The target is a bacterial STAS/SEC14 domain-containing protein.

Target sequence: MSYTIAISENGQYIICRVIGSMTVEIGQEFAKEMDSISRANNIKRFLTDVREAPNISSIYQNYEYAYKDMIDLKLQRDIRSAILADTADATHNFLETVARNAGYDVRVFHDESAAIAWLNEEM

Starting minibinder: NFLKEKAKLFYGYLKGIVFNPDLTPEQVVEEFKGGLEELKKAGVSEKDIKKIARKSIKKVGKLAKTKREKDIIKENRKVVNQ

Computed backbone of the complex, before any changes:
Amino acid sequence: MSYTIAISENGQYIICRVIGSMTVEIGQEFAKEMDSISRANNIKRFLTDVREAPNISSIYQNYEYAYKDMIDLKLQRDIRSAILADTADATHNFLETVARNAGYDVRVFHDESAAIAWLNEEM
Amino acid sequence: NFLKEKAKLFYGYLKGIVFNPDLTPEQVVEEFKGGLEELKKAGVSEKDIKKIARKSIKKVGKLAKTKREKDIIKENRKVVNQ
């Protein structure tokens, strides 16, 4: 399990690429790092590439992530966050649902160009 | 306090799984049971787990509109009342 974080070439969004099974524990780690980079650079758009990282945490754990862990970490609520998942991978869909219900602008995409287009839309 | 926070989290969790179109009714019942086990693992007493679950079922039941949603609430109520 590993991830990398970088600012995109055009400077407009932060990219996290995850390889290996995604868990809520790992999600907390890179979310804190992305939040720090976001604040330091005033970048409010995130791309999290999980095409090689199916979500193996339980539905309850993903719910608790959205409604407790993100709040406890004091993650910014004004982030536009795209999750890029493999076309056959529905394991991130529940997190999308509960994070949106908790007030975070999170969307799952299966096409990288569509995700980037959405991130570049005016806020 | 601890119990109030867990009650809020569980209510929202139950709402999330009951109204999730990607879950079958059978999957929702299993996830409901899993949520009860997570409360137990978090140190909530069996008495308080039942109280939290019953209150959450009542509140979500007021929001249920479709036959599917109502049937799920009925099944989850049976699980708690065992």

Nothing here is measured in a laboratory: every structure is computed, and every outcome is a prediction.

## Round 1: Position 5

What does E5H do, replacing an acidic side chain with an imidazole ring in the binder's first helix?

Result: It comes out behind in the prediction. The model cannot place either this variant or the starting design reliably on the target, so no contacts explain the difference. The starting design remains the template, the design on which the next swap is made.

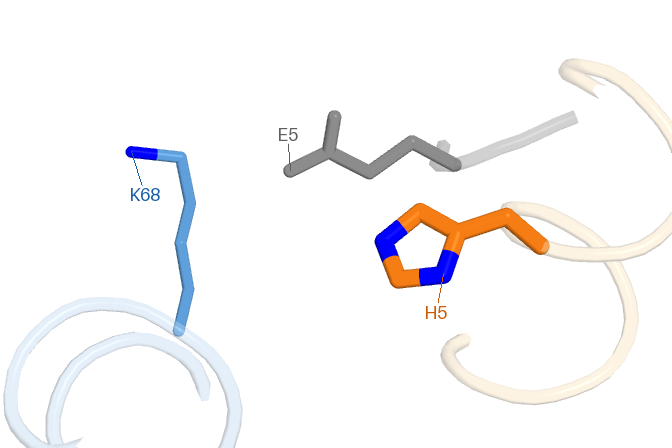
E5H near the target's Lys68, with the old side chain gray, the new one orange and target residues blue. Throughout, dashed lines are the polar contacts of just the one model drawn; a bond that most other predictions lack is treated as absent in the text.

## Round 2: Position 39

How does the binder's second helix take L39K?

Result: Predicted affinity decreases, and the swap is dropped. Neither version has a dependable placement. Trading hydrophobic leucine for charged lysine might loosen the binder's own packing, but that is conjecture.

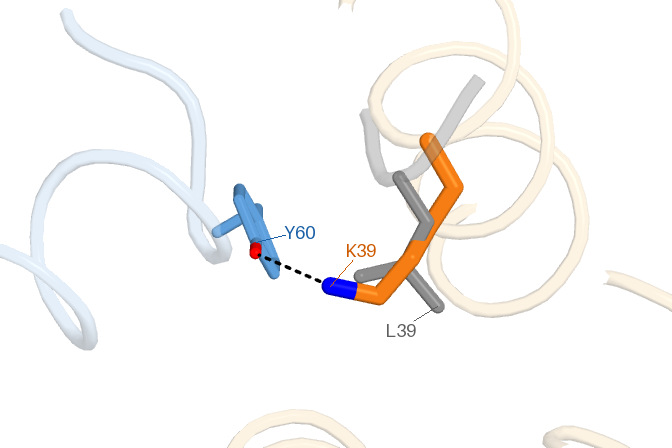
L39K beside the target's Tyr60.

## Round 3: Position 13

What happens when Y13E exchanges an aromatic ring for a carboxylate in the first helix?

Result: The calculation disfavors it, so the binder keeps Tyr13. Glutamate offers much less nonpolar surface than tyrosine and is costly to bury. That could matter, although both placements are too uncertain to show it.

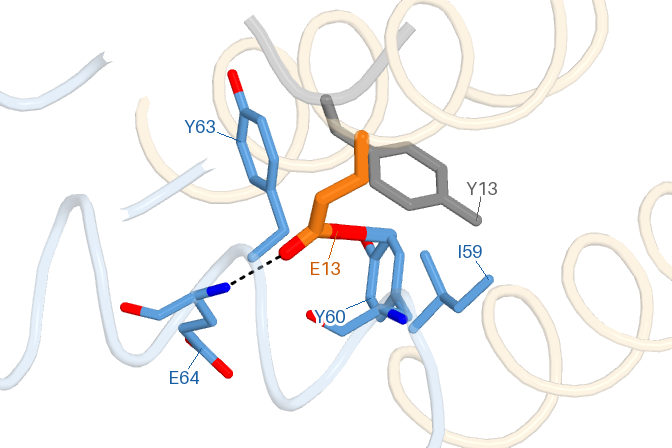
Y13E with the target's Ile59, Tyr60, Tyr63 and Glu64.

## Round 4: Position 20

Does it matter if N20V turns a polar loop residue into a hydrophobic one?

Result: The prediction is essentially unchanged. The binder finds no settled position with either asparagine or valine, and the template stays as it is.

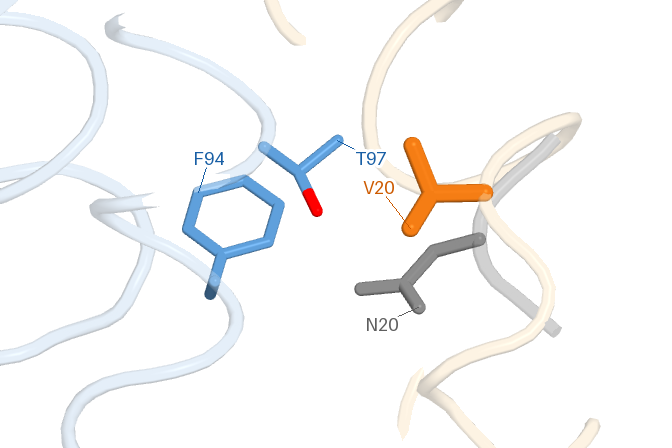
N20V near the target's Phe94 and Thr97.

## Round 5: Position 9

What follows from L9S, which puts a small, polar residue in the first helix?

Result: By the model, this variant is less likely to bind, and Leu9 stays. Serine has less hydrophobic surface and favors helices less than leucine does. Either might contribute, but there are no reliable contacts to compare.

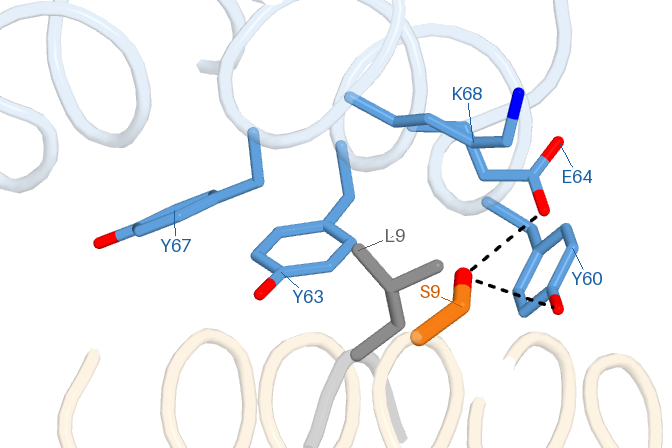
L9S among the target's Tyr60, Tyr63, Glu64, Tyr67 and Lys68.

## Round 6: Position 12

How does G12P fare, with a rigid ring replacing glycine in the first helix?

Result: The variant falls behind in the prediction and is set aside. Both placements are uncertain. Proline adds bulk where there was no side chain and cannot donate a backbone hydrogen bond, so crowding or helix distortion is plausible.

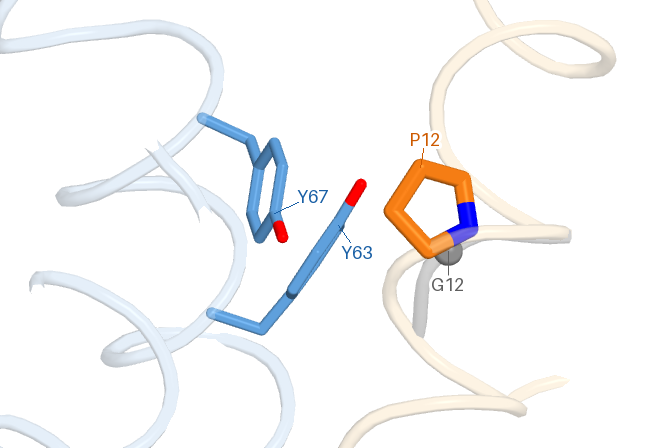
G12P beside the target's Tyr63 and Tyr67.

## Round 7: Position 16

One helical turn along, what does a single methyl group do in G16A?

Result: The modelled interface improves greatly. With Gly16 the binder had no reliable placement; now it has one, with Ala16 resting against the target's Tyr63 and Phe94. The methyl probably fills a small space by these aromatic rings, and alanine may also steady the helix. This design becomes the template.

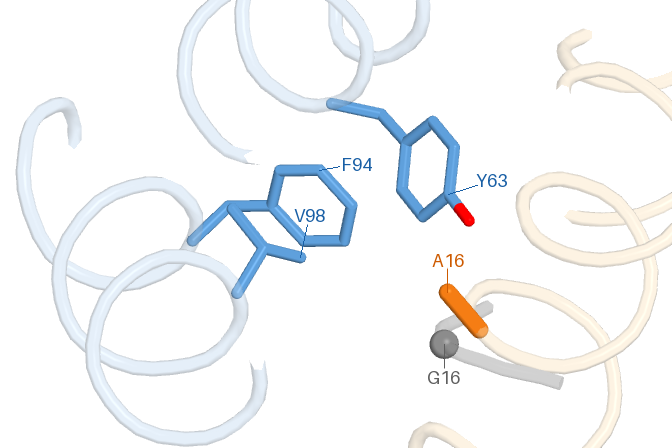
G16A with the target's Tyr63, Phe94 and Val98.

## Round 8: Positions 21 and 36

What comes of combining P21K in the loop with L36M in the second helix?

Result: Predicted affinity increases, and both swaps are carried forward. Neither position makes consistent contact with the target, before or after. Elsewhere, the binder's Glu38 gains a hydrogen bond to Ser58, in a target loop. A freer binder loop or altered internal packing may reposition the second helix, but neither swap can be credited alone.

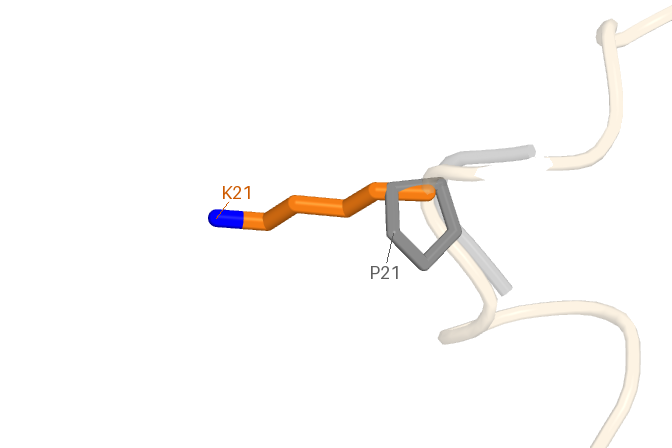
P21K, with no target residue close enough to be drawn.

## Round 9: Positions 5 and 38

What if E5S and E38M remove one negative charge from each of these helices?

Result: The modelled interface deteriorates. The binder's Glu5 lay against the target's Lys68 and formed a salt bridge with it, whereas Ser5 makes no lasting contact. Met38 still touches the target's Tyr60 but loses the hydrogen bond that Glu38 made to Ser58.

The binder's Leu9 also leaves the target's Tyr67 and gains Tyr63 and Glu64, while its Leu23 meets the target's Ile59. The lost polar interactions may outweigh these additions, though the two swaps cannot be separated. The template keeps both glutamates.

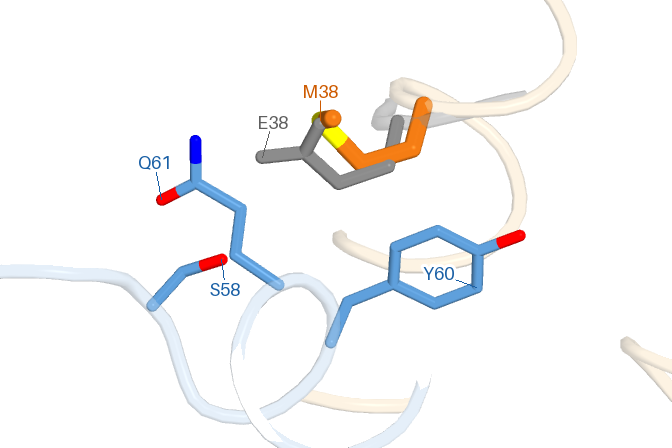
E38M with the target's Ser58, Tyr60 and Gln61.

## Round 10: Positions 31 and 38

How do two tryptophans, E31W and E38W, sit in the second helix?

Result: The calculation strongly disfavors the pair, which is discarded. In the template, Glu31 leans on the target's Ile59, and Glu38 engages its Ser58 and Tyr60. With the tryptophans, the model can no longer place the binder reliably. Bulk or the lost hydrogen bond could be responsible, and either swap or both may be involved.

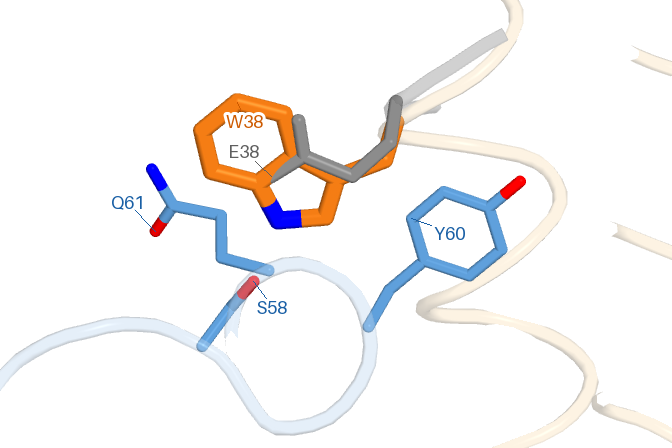
E38W beside the target's Ser58, Tyr60 and Gln61.

## Round 11: Position 12

What does glycine to alanine do at a different site, as G12A?

Result: Predicted affinity decreases sharply, so Gly12 stays. The glycine only grazes the target's Tyr63, yet with alanine the binder loses its defined placement. Since proline also fell behind here, the likely reading is that the helix passes too close to that ring to admit a side chain. The same substitution can thus have opposite effects one turn apart.

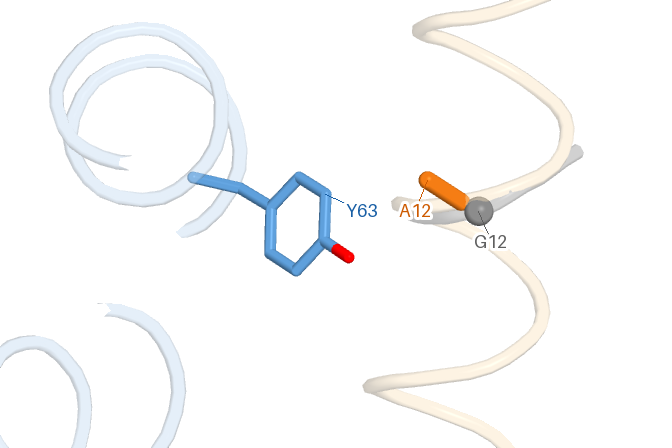
G12A next to the target's Tyr63.

## Round 12: Position 9

What happens when L9W introduces a large indole ring?

Result: This design comes out far behind in the prediction. The binder's Leu9 lay against the target's Tyr67 and Lys68. Trp9 touches Tyr60, Tyr63 and Tyr67, with a hydrogen bond to Glu64 and a backbone hydrogen bond to Tyr63.

Elsewhere, the binder's Glu5 gains a hydrogen bond to the target's Tyr67, Tyr13 a backbone hydrogen bond to Tyr63, and Ala16 a contact with Phe94. But Glu5 loses its packing and salt bridge with the target's Lys68, and the binder's Lys6 loses its salt bridge with Glu64. The ring seems to shift the helix into a less favorable fit despite the new contacts. Leu9 is retained.

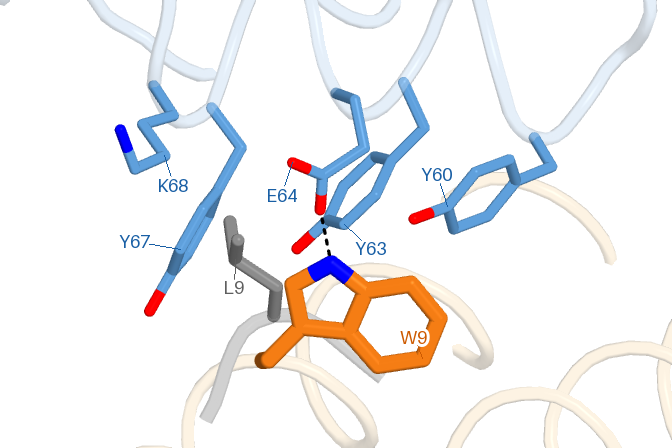
L9W among the target's Tyr60, Tyr63, Glu64, Tyr67 and Lys68.

## Round 13: Position 9

And what of L9Y, with its single ring?

Result: By the model, it is much less likely to bind, and the template stands. Tyr9 gives up leucine's contacts with the target's Tyr67 and Lys68 for Tyr60 and Tyr63. Both it and the binder's Tyr13 gain backbone hydrogen bonds to Tyr63, while the binder's Asn20 and Leu23 reach Phe94 and Ile59, respectively.

As with tryptophan, Glu5 and Lys6 lose their salt bridges, and Glu5 no longer lies against Lys68. Taken with serine, this suggests that position 9 suits a medium-sized aliphatic side chain.

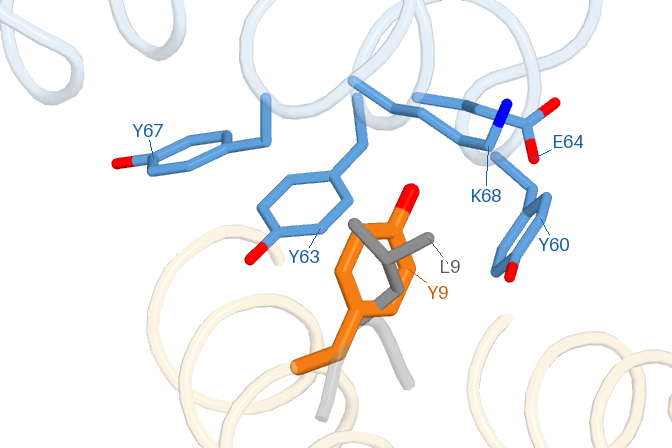
L9Y with the target's Tyr60, Tyr63, Glu64, Tyr67 and Lys68.

## Round 14: Position 23

How does an aromatic ring fare in the binder's loop, through L23F?

Result: The calculation favors it. Leu23 had no consistent contact in the template, whereas Phe23 nestles against the target's Ile59 and Phe94. The binder's Ala16 also picks up the Phe94 contact seen in round 7. The longer, flat side chain probably covers hydrophobic surface that leucine reached only unreliably. Phe23 joins the template.

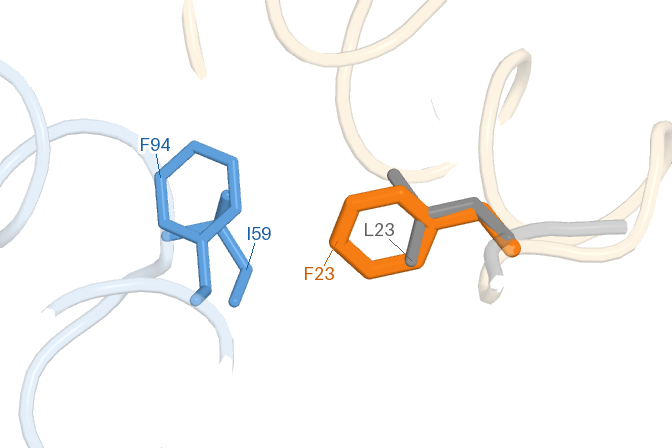
L23F with the target's Ile59 and Phe94.

## Round 15: Position 31

What changes when E31L puts a hydrophobic side chain in the second helix?

Result: Predicted affinity holds about level, and Glu31 is kept. Both residues touch the target's Ile59. Glutamate's methylene groups may already supply the packing available there, leaving little for leucine to add.

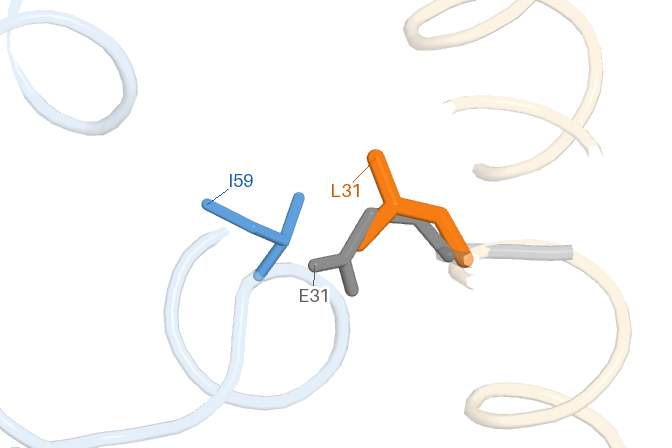
E31L beside the target's Ile59.

## Round 16: Position 6

What does K6Y do, exchanging a positive charge for a ring in the first helix?

Result: The modelled interface is about as good as before, and the template keeps Lys6. Lysine forms a salt bridge with the target's Glu64, while Tyr6 only brushes Tyr60 and Glu64. That bridge appears dispensable, so its loss alone is unlikely to explain rounds 12 and 13.

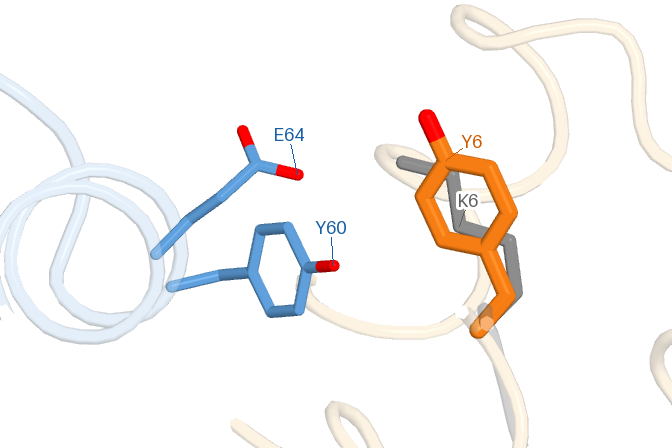
K6Y near the target's Tyr60 and Glu64.

## What the target wants

The best design overall carries G16A, P21K, L36M and L23F. It comes out far ahead of the start in the prediction, with a confidently modelled interface.

Final sequence: NFLKEKAKLFYGYLKAIVFNKDFTPEQVVEEFKGGMEELKKAGVSEKDIKKIARKSIKKVGKLAKTKREKDIIKENRKVVNQ

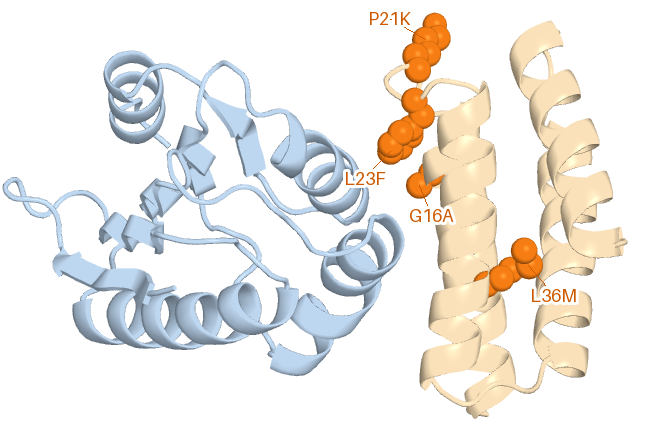
The whole final complex, with the target pale blue, the binder pale orange and side chains that differ from the start as orange spheres.

The predictions favor a helix fitted closely to the target's largely helical, aromatic surface. The binder's Leu9 meets Tyr67 and Lys68, and its Tyr13 covers Ile59, Tyr60 and Tyr63. Small Ala16 fits against Tyr63 and Phe94, hydrophobic Ile17 adjoins Phe94, and aromatic Phe23 reaches from the loop to Ile59 and Phe94. Position 12 is best left as glycine.

Around this center, the calculation favors keeping the binder's Glu5 against Lys68 and its Glu38 against Ser58 and Tyr60, although position 38 was changed only in paired swaps. It is more tolerant at position 31, where glutamate or leucine meets Ile59, and at position 6, where tyrosine can replace the lysine that pairs with Glu64.

By the model, the things to avoid are alanine or proline at 12, serine or large rings at 9, and tryptophans at 31 and 38 together. Histidine at 5, glutamate at 13 and lysine at 39 are also disfavored, though they were tried only before the binder had a reliable placement. Throughout, the predictions favor side chains sized to the space available, and extra contacts alone do not make a design come out ahead.